# Nanobody substitutions at a glutathione S-transferase surface

This site on a glutathione S-transferase from Mycobacteriales posed a problem of mixed chemistry. Its helices and loops set glutamates and arginines among hydrophobic side chains and exposed backbone, so a binder had to cover nonpolar surface without leaving buried polar groups unpartnered. All structures and binding effects described here were computed, not measured.

Target sequence: MDAPDTAIPNAHKLVHMCTRDEWDRARAAGDRRPESLEAEGFVHLSAPRQVHLPANRLFSGRDDVVLLWLDPELLGAPVKWEPGVPSDPESMRFPHLYGPLPTRAVVSVSAYRPGPDGSYPELSE

Starting nanobody: EVKLVESGGGLVQPGGSLRLSCAASGFSISGYLMGWYRQTPGKQRDLVADIAINRFTYYGDSVKGRFTISRDNTKNTVYLQMNSLKPEDTAVYYCARLEVSDGLLEPYWGQGTQVTVSS

The predicted pose of the binder on its target:
């Protein structure tokens, strides 16, 4: 059962992108441990208003992407706002979760699909 | 064998323009995120621009509005049009093929081409 969207204002929610298959595995395991966690030390997250940027940059050509909507209070590990990778612009910062993503922090799941032009849309507030 | 060969670098005065080319062989760029990075001595490589399969583009802050990345999948080539060049654009410019897997970005680098902006 998903929590209502009005329980946490959108400005305070975080999202994580993954494939539907990755979410299915995470649900079975109780957490999500993407390769970035081992390789970089953190899980990539986004604010809702910025998620179209990594989606278009990194997930183009897919039709199986889901957004995991997260309660930040339930993440259980530090979140630091940093450039997506060290080579990215300093002005474009994304939340990085320094630990595995627990499934209990996921308050809802939605499909995230490109529009007719092949671009992932900016999410409205 | 996968190769990325950059060309078009050189010496140019401030305010000038250059167009860099990255010719790929051994794979088709049509299936990849492709990018341009630059590096000055003693620093890490910084993103200049990248262009996704769906042609979405992403630019570093210092180059927005001055540089334009493009791809020609039929020529297997990526371009960087650099206008209004400044001395701080002086660097070695690298083409990259970028693979994304499970949140991890893995570059395959070209050899680089020098761009020098000096009066």
């Amino acid at each position: 059962m998903d929590a209502p969207d009005t329980a946490i204002p959108n400005a305070h929610k975080l999202v994580h992108m993954c494939t539907r298959d990755e979410w299915d595995r995470a649900r079975a395991a109780g957490d999500r441990r993407p390769e970035s966690l081992e390789a970089e030390g953190f899980v990539h997250l986004s604010a809702p208003r910025q998620v179209h940027l990594p989606a278009n940059r990194l997930f183009s050509g897919r039709d199986d992407v889901v957004l995991l909507w997260l309660d930040p209070e339930l993440l259980g590990a530090p979140v630091k706002w940093e450039p997506g990778v060290p080579s990215d612009p300093e002005s474009m910062r994304f939340p990085h979760l320094y630990g595995p993503l627990p499934t209990r922090a996921v308050v809802s799941v939605s499909a995230y699909r490109p529009g007719p032009d092949g671009s992932y849309p900016e999410l409205s507030e | 064998e996968v190769k990325l060969v950059e060309s078009g670098g050189g010496l140019v005065q401030p305010g000038g323009s250059l167009r860099l080319s990255c010719a790929a062989s051994g794979f088709s760029i049509s299936g990849y995120l492709m990018g341009w990075y630059r590096q000055t001595p003693g620093k890490q490589r910084d993103l200049v621009a990248d262009i996704a399969i769906n042609r979405f583009t992403y630019y570093g802050d210092s180059v927005k509005g001055r540089f334009t990345i493009s791809r020609d999948n039929t020529k297997n080539t990526v371009y960087l049009q650099m206008n209004s060049l400044k001395p701080e654009d002086t660097a070695v410019y690298y083409c990259a093929r970028l693979e994304v897997s499970d949140g991890l970005l893995e570059p395959y680098w070209g050899q680089g081409t020098q761009v020098t902006v000096s009066s």

Residues are numbered sequentially along each chain, not by an antibody scheme. In the starting model, the binder's CDR2 lay against the target helix carrying Arg57, CDR3 reached the stretch around target Glu35, and the framework met the loop around target Pro89. Each design was made from, and compared with, the best one so far, called the baseline.

1. The CDR3 substitution p.Asp102Phe was predicted to be severely damaging. The aspartate had formed a salt bridge with target Arg32, rested against Pro34 and Glu35, and hydrogen-bonded to the Glu35 backbone, although the like charges of Glu22 and Glu35 lay nearby. The variant could not be placed reliably, perhaps because a bulky ring could replace none of the side chain's polar bonds.

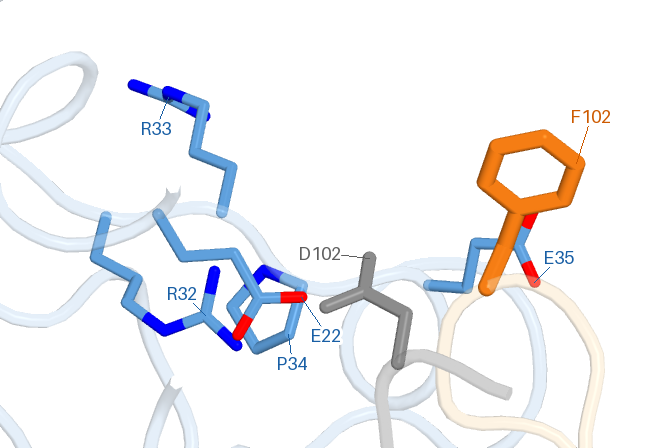
Close-up of p.Asp102Phe laid onto the baseline pose, with the old side chain gray, the new one orange and target residues, including Arg32 and Glu35, blue. Only one of the repeated predictions is pictured each time, with dashes for its possible hydrogen bonds; only those that persist from model to model count as bonds in the text.

2. With p.Leu104Tyr, also in CDR3, the nanobody was a poorer predicted binder. Leucine had covered target Ala39 and Glu40, whereas tyrosine kept only Glu40. Binder Ser101 gained a hydrogen bond to target Glu35, but binder Asp102 lost its backbone-to-backbone bond with that residue, and binder Asp61 stopped packing against target Pro89. The larger ring may have displaced the loop.

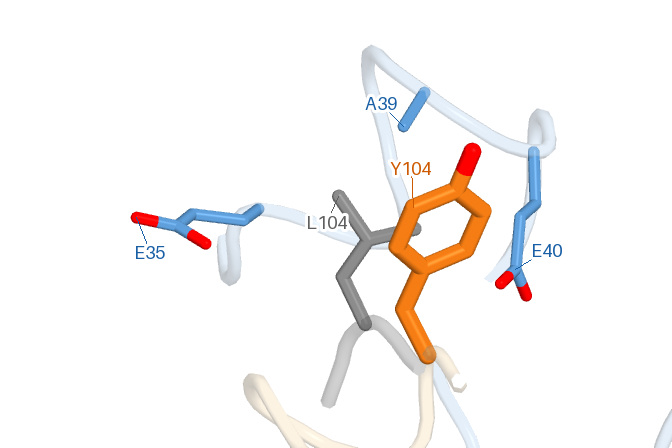
Substitution p.Leu104Tyr beside target Glu35, Ala39 and Glu40.

3. At the same position, p.Leu104Asp brought a large predicted loss. No dependable pose emerged, but the substitution plausibly removed nonpolar contact with target Ala39 while putting a negative charge next to Glu40.

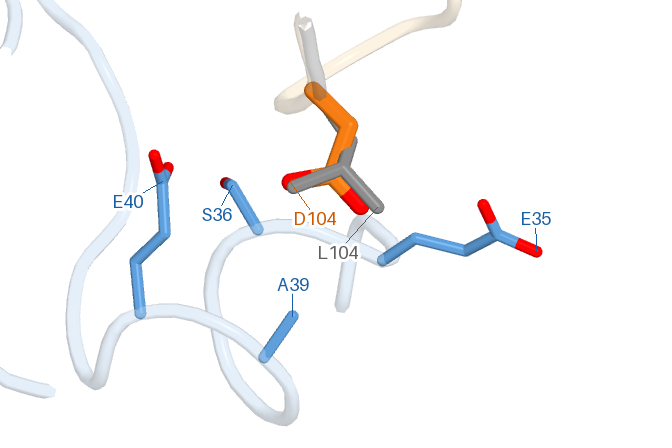
Substitution p.Leu104Asp laid onto the baseline pose, with target Glu35, Ser36, Ala39 and Glu40.

4. In CDR2, p.Phe56His was predicted to be strongly deleterious. Phenylalanine had lain across target Leu53 and Asn56, and the variant's placement was uncertain. Histidine, though aromatic, is smaller and more polar, and probably suited this helical face less well.

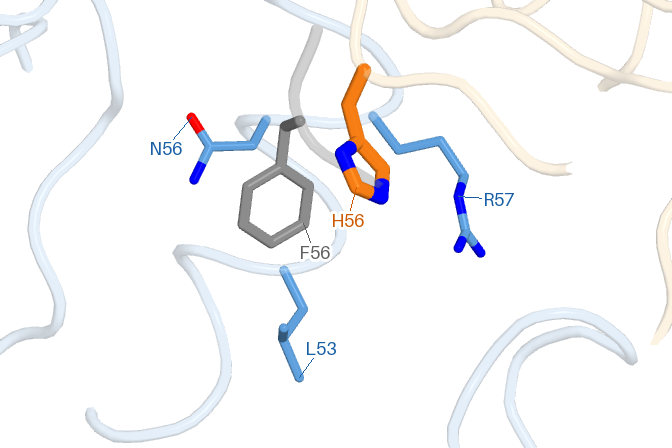
Substitution p.Phe56His with target Leu53, Asn56 and Arg57.

5. The charge reversal p.Asp102Lys gave a much poorer predicted binder. Lysine might have complemented target Glu22 and Glu35, but it gave up the carboxylate that paired with Arg32. Repulsion from that arginine was only a possible explanation, since the modelled complex was unreliable.

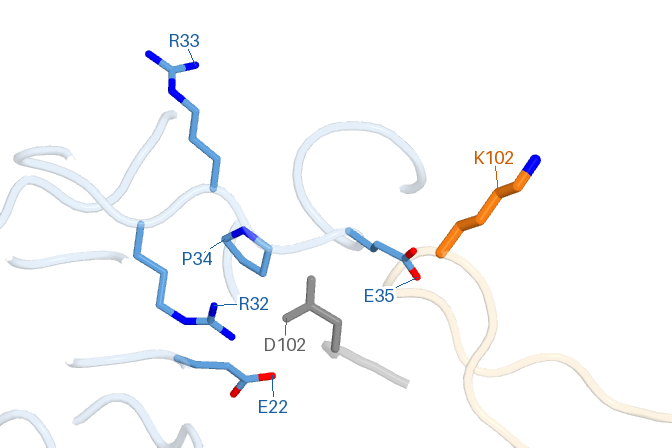
Substitution p.Asp102Lys laid onto the baseline pose, with target Glu22, Arg32 and Glu35.

6. A large predicted loss followed p.Ser101Thr in CDR3. Serine had only grazed target Glu35, and the variant had no trustworthy pose, so the contacts did not explain the result.

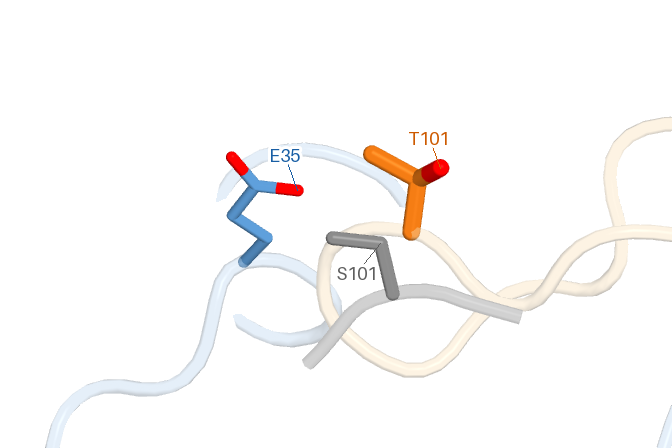
Substitution p.Ser101Thr laid onto the baseline pose near target Glu35.

7. The related p.Ser101Val was predicted to be highly damaging, and again left the binding geometry unresolved. Threonine had kept a hydroxyl and valine had not, but both branch at the beta carbon. That shared feature may have crowded the loop or changed its preferred conformation beside target Glu35.

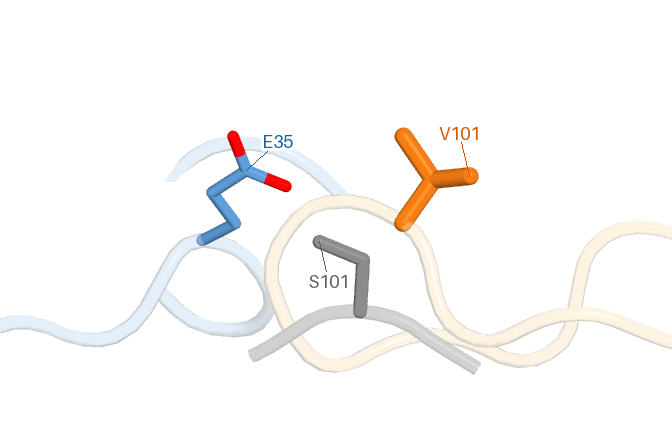
Substitution p.Ser101Val laid onto the baseline pose near target Glu35.

8. In CDR1, p.Leu33Gln made a far poorer predicted binder. Leucine had made only marginal contact with target Arg57 and Leu58, and glutamine yielded no convincing complex. Such slight contacts offered little explanation, although the leucine may have supported the neighbouring binder loops.

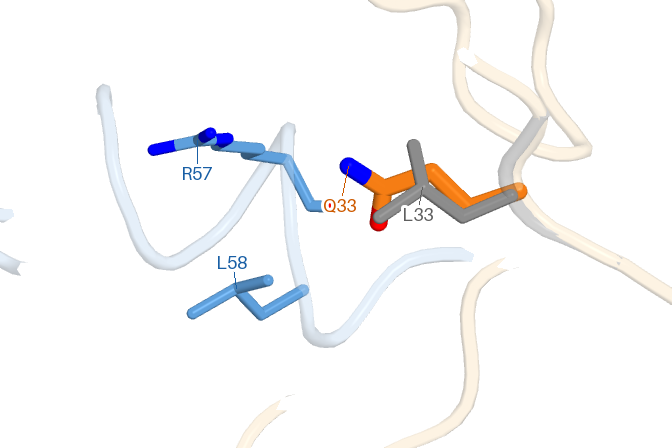
Substitution p.Leu33Gln laid onto the baseline pose, with target Arg57 and Leu58.

9. The CDR2 substitution p.Tyr58Phe was predicted to be beneficial, and this design became the baseline. Both rings packed against target Arg57, Pro89 and Met92, so the contacts alone did not account for the gain. Possibly the hydroxyl had been shielded from water without finding a partner.

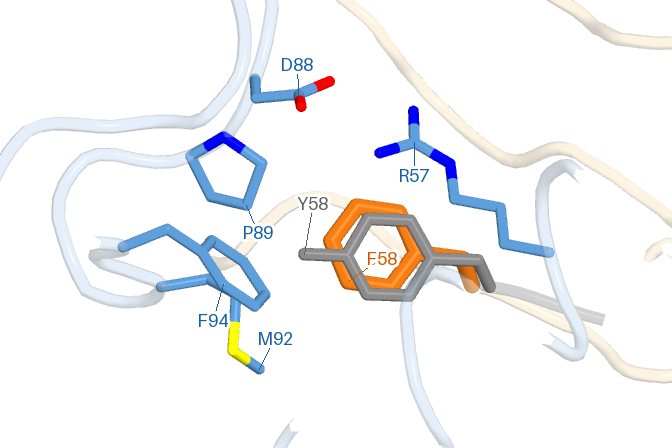
Substitution p.Tyr58Phe with target Arg57, Asp88, Pro89, Met92 and Phe94.

10. Back in CDR3, p.Asp102Ser was predicted to be deleterious. Serine still touched target Glu35, but lost the Arg32 salt bridge, the Pro34 contact and the baseline's hydrogen bonds to the backbone of Glu35 and Ser36. Binder Ile53 also lost contact with target Ser60. Relief from the nearby negative charges apparently did not repay the loss of this network.

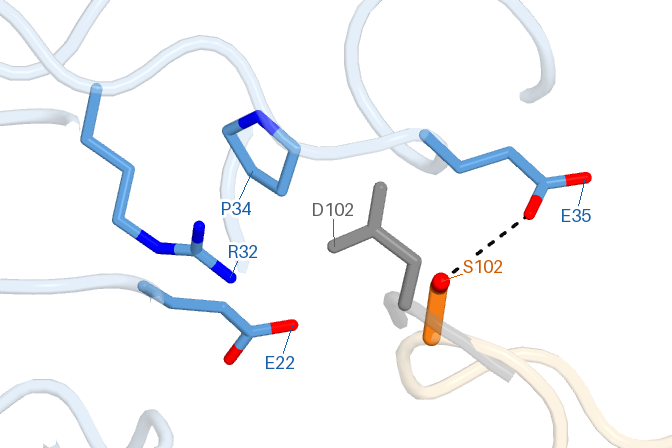
Substitution p.Asp102Ser with target Glu22, Arg32, Pro34 and Glu35.

11. At the end of CDR2, p.Tyr59Pro caused a large predicted loss. Tyrosine had merely brushed target Pro89, and the variant could not be positioned with confidence. Proline lacks an amide hydrogen and restricts the backbone, so it may have distorted the strand carrying binder Phe58.

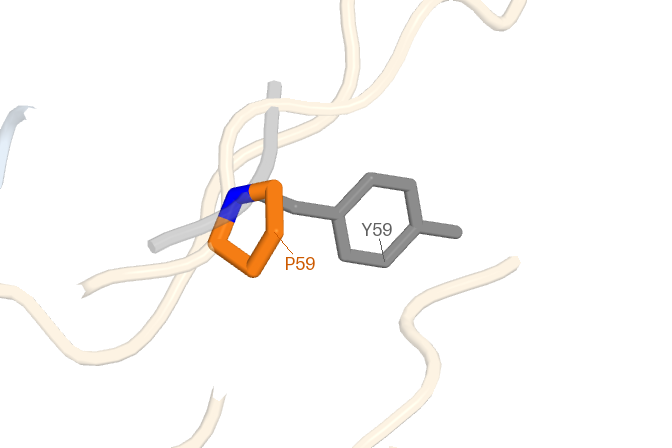
Substitution p.Tyr59Pro, with no target residue close enough to be drawn.

12. With p.Val100Tyr in CDR3, the design was a better predicted binder and replaced the baseline. Valine had reached only target Leu58, while tyrosine kept that contact and added Phe59. The longer aromatic side chain probably covered more of this hydrophobic patch.

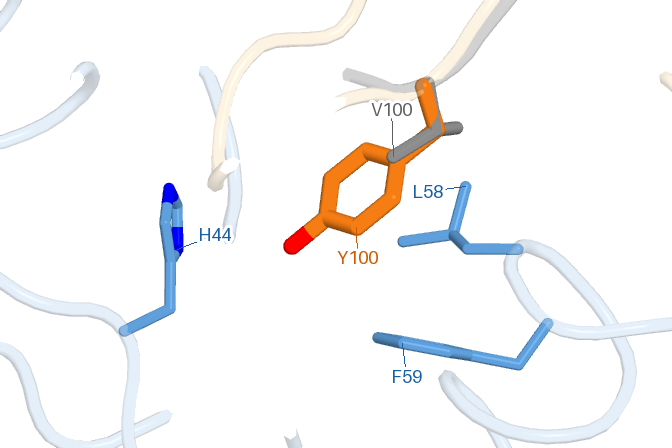
Substitution p.Val100Tyr with target His44, Leu58 and Phe59.

13. Further along CDR3, p.Glu106Arg was predicted to be neutral and was not kept. Glutamate had made no persistent contact with the target, whereas arginine formed a salt bridge with target Glu35. The cost of desolvating and ordering the pair may have cancelled its attraction.

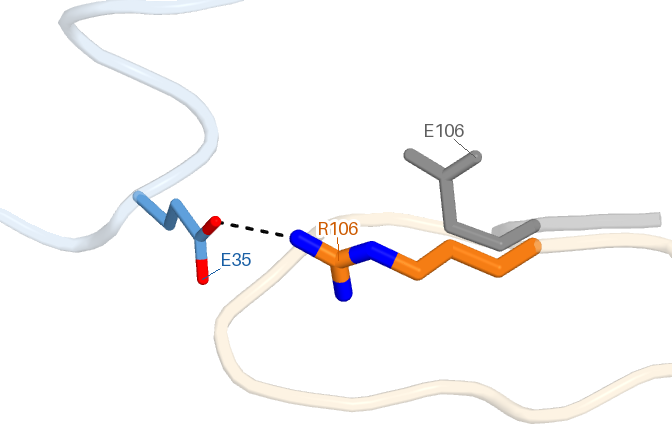
Substitution p.Glu106Arg with target Glu35.

14. In CDR2, p.Phe58Ile was predicted to be advantageous and was carried forward. Isoleucine retained target Arg57 and Met92, although both it and binder Asp61 ceased to pack against target Pro89. Meanwhile, binder Leu33 gained packing against target Arg57, suggesting that the smaller side chain let the binder settle better around the arginine.

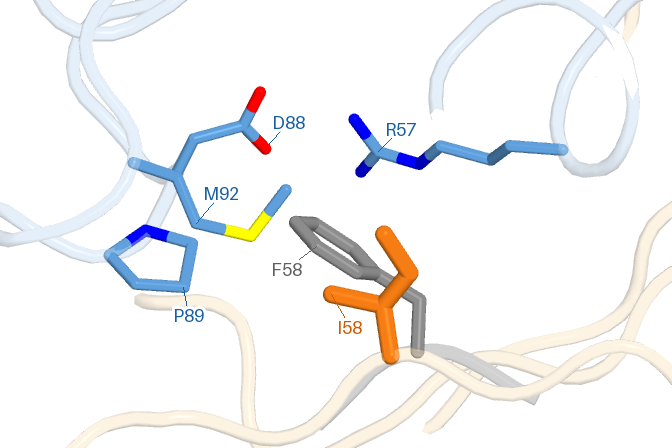
Substitution p.Phe58Ile with target Arg57, Asp88, Pro89 and Met92.

15. Repeated on this baseline, p.Asp102Lys was again predicted to be severely deleterious. Lysine kept only a backbone hydrogen bond to target Glu35, and the Arg32 salt bridge was gone. Binder Leu105 picked up target Val85, but binder Ala52 and Phe56 came off target Arg57, and binder Asn54 lost its hydrogen bond to target Ser60. The disturbance thus appeared to spread into CDR2.

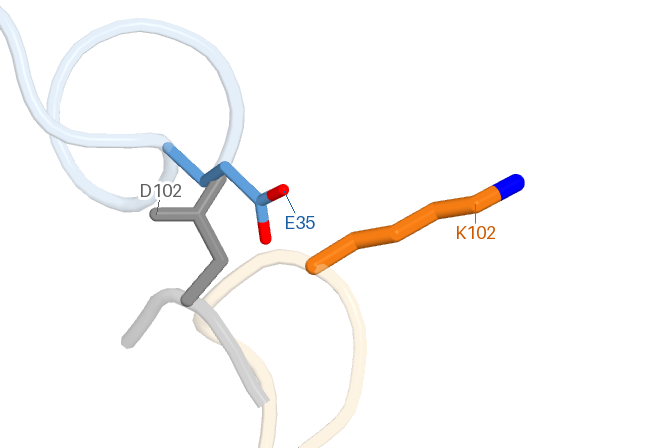
Substitution p.Asp102Lys near target Glu35, with the old binder laid onto the new pose.

16. The CDR2 substitution p.Phe56Ser produced a much poorer predicted binder. The ring had spanned target Leu53, Asn56 and Arg57, whereas serine held no lasting contact. Together with the histidine result, this suggested a need for a large nonpolar surface here.

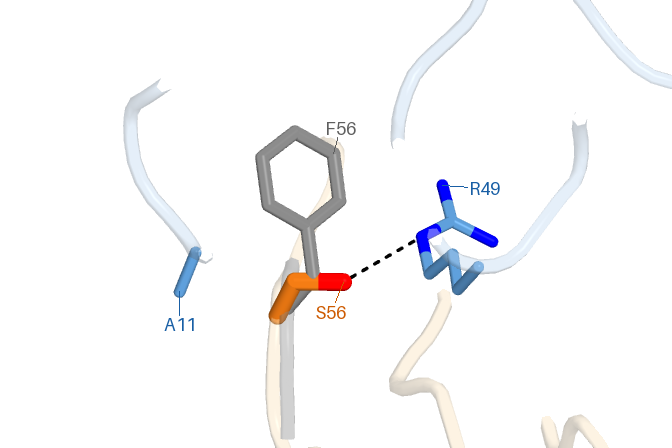
Substitution p.Phe56Ser with target Ala11 and Arg49, the old binder laid onto the new pose.

The best design overall was design 14, which carried p.Tyr58Ile/p.Val100Tyr relative to the start. It was a far better predicted binder than the starting nanobody, and its interface was modelled with confidence.

Final sequence: EVKLVESGGGLVQPGGSLRLSCAASGFSISGYLMGWYRQTPGKQRDLVADIAINRFTIYGDSVKGRFTISRDNTKNTVYLQMNSLKPEDTAVYYCARLEYSDGLLEPYWGQGTQVTVSS

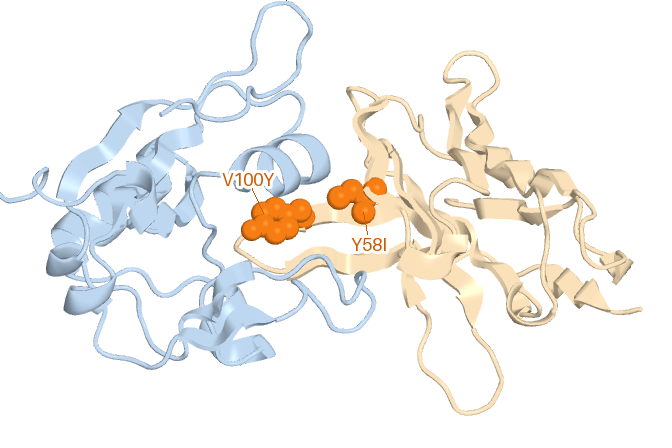
The whole final complex, with the target pale blue, the binder pale orange and the side chains that differ from the start as orange spheres.

The predictions favored a binder that surrounded target Arg57, pairing its charge with binder Asp50 and packing against it with Leu33, Ala52, Phe56 and Ile58. Binder position 56 did best with a hydrophobic ring, position 58 with isoleucine ahead of either aromatic, and position 100 with a tyrosine reaching target Leu58 and Phe59. In CDR3, Asp102 was preferred for its link to target Arg32 and the nearby backbone, despite its acidic neighbours, and Leu104 suited the helix at target Ala39 and Glu40. Binder Asn54, Gly103 and framework Gln44, Leu47 and Asp61 added hydrogen bonds, but were never varied.

The predictions disfavored replacing binder Asp102, beta branching at 101, proline at 59, tyrosine or aspartate at 104, and the polar replacements tried at 33 and 56. Extending hydrophobic contact at position 100 brought a predicted gain, whereas adding a salt bridge at 106 was merely tolerated.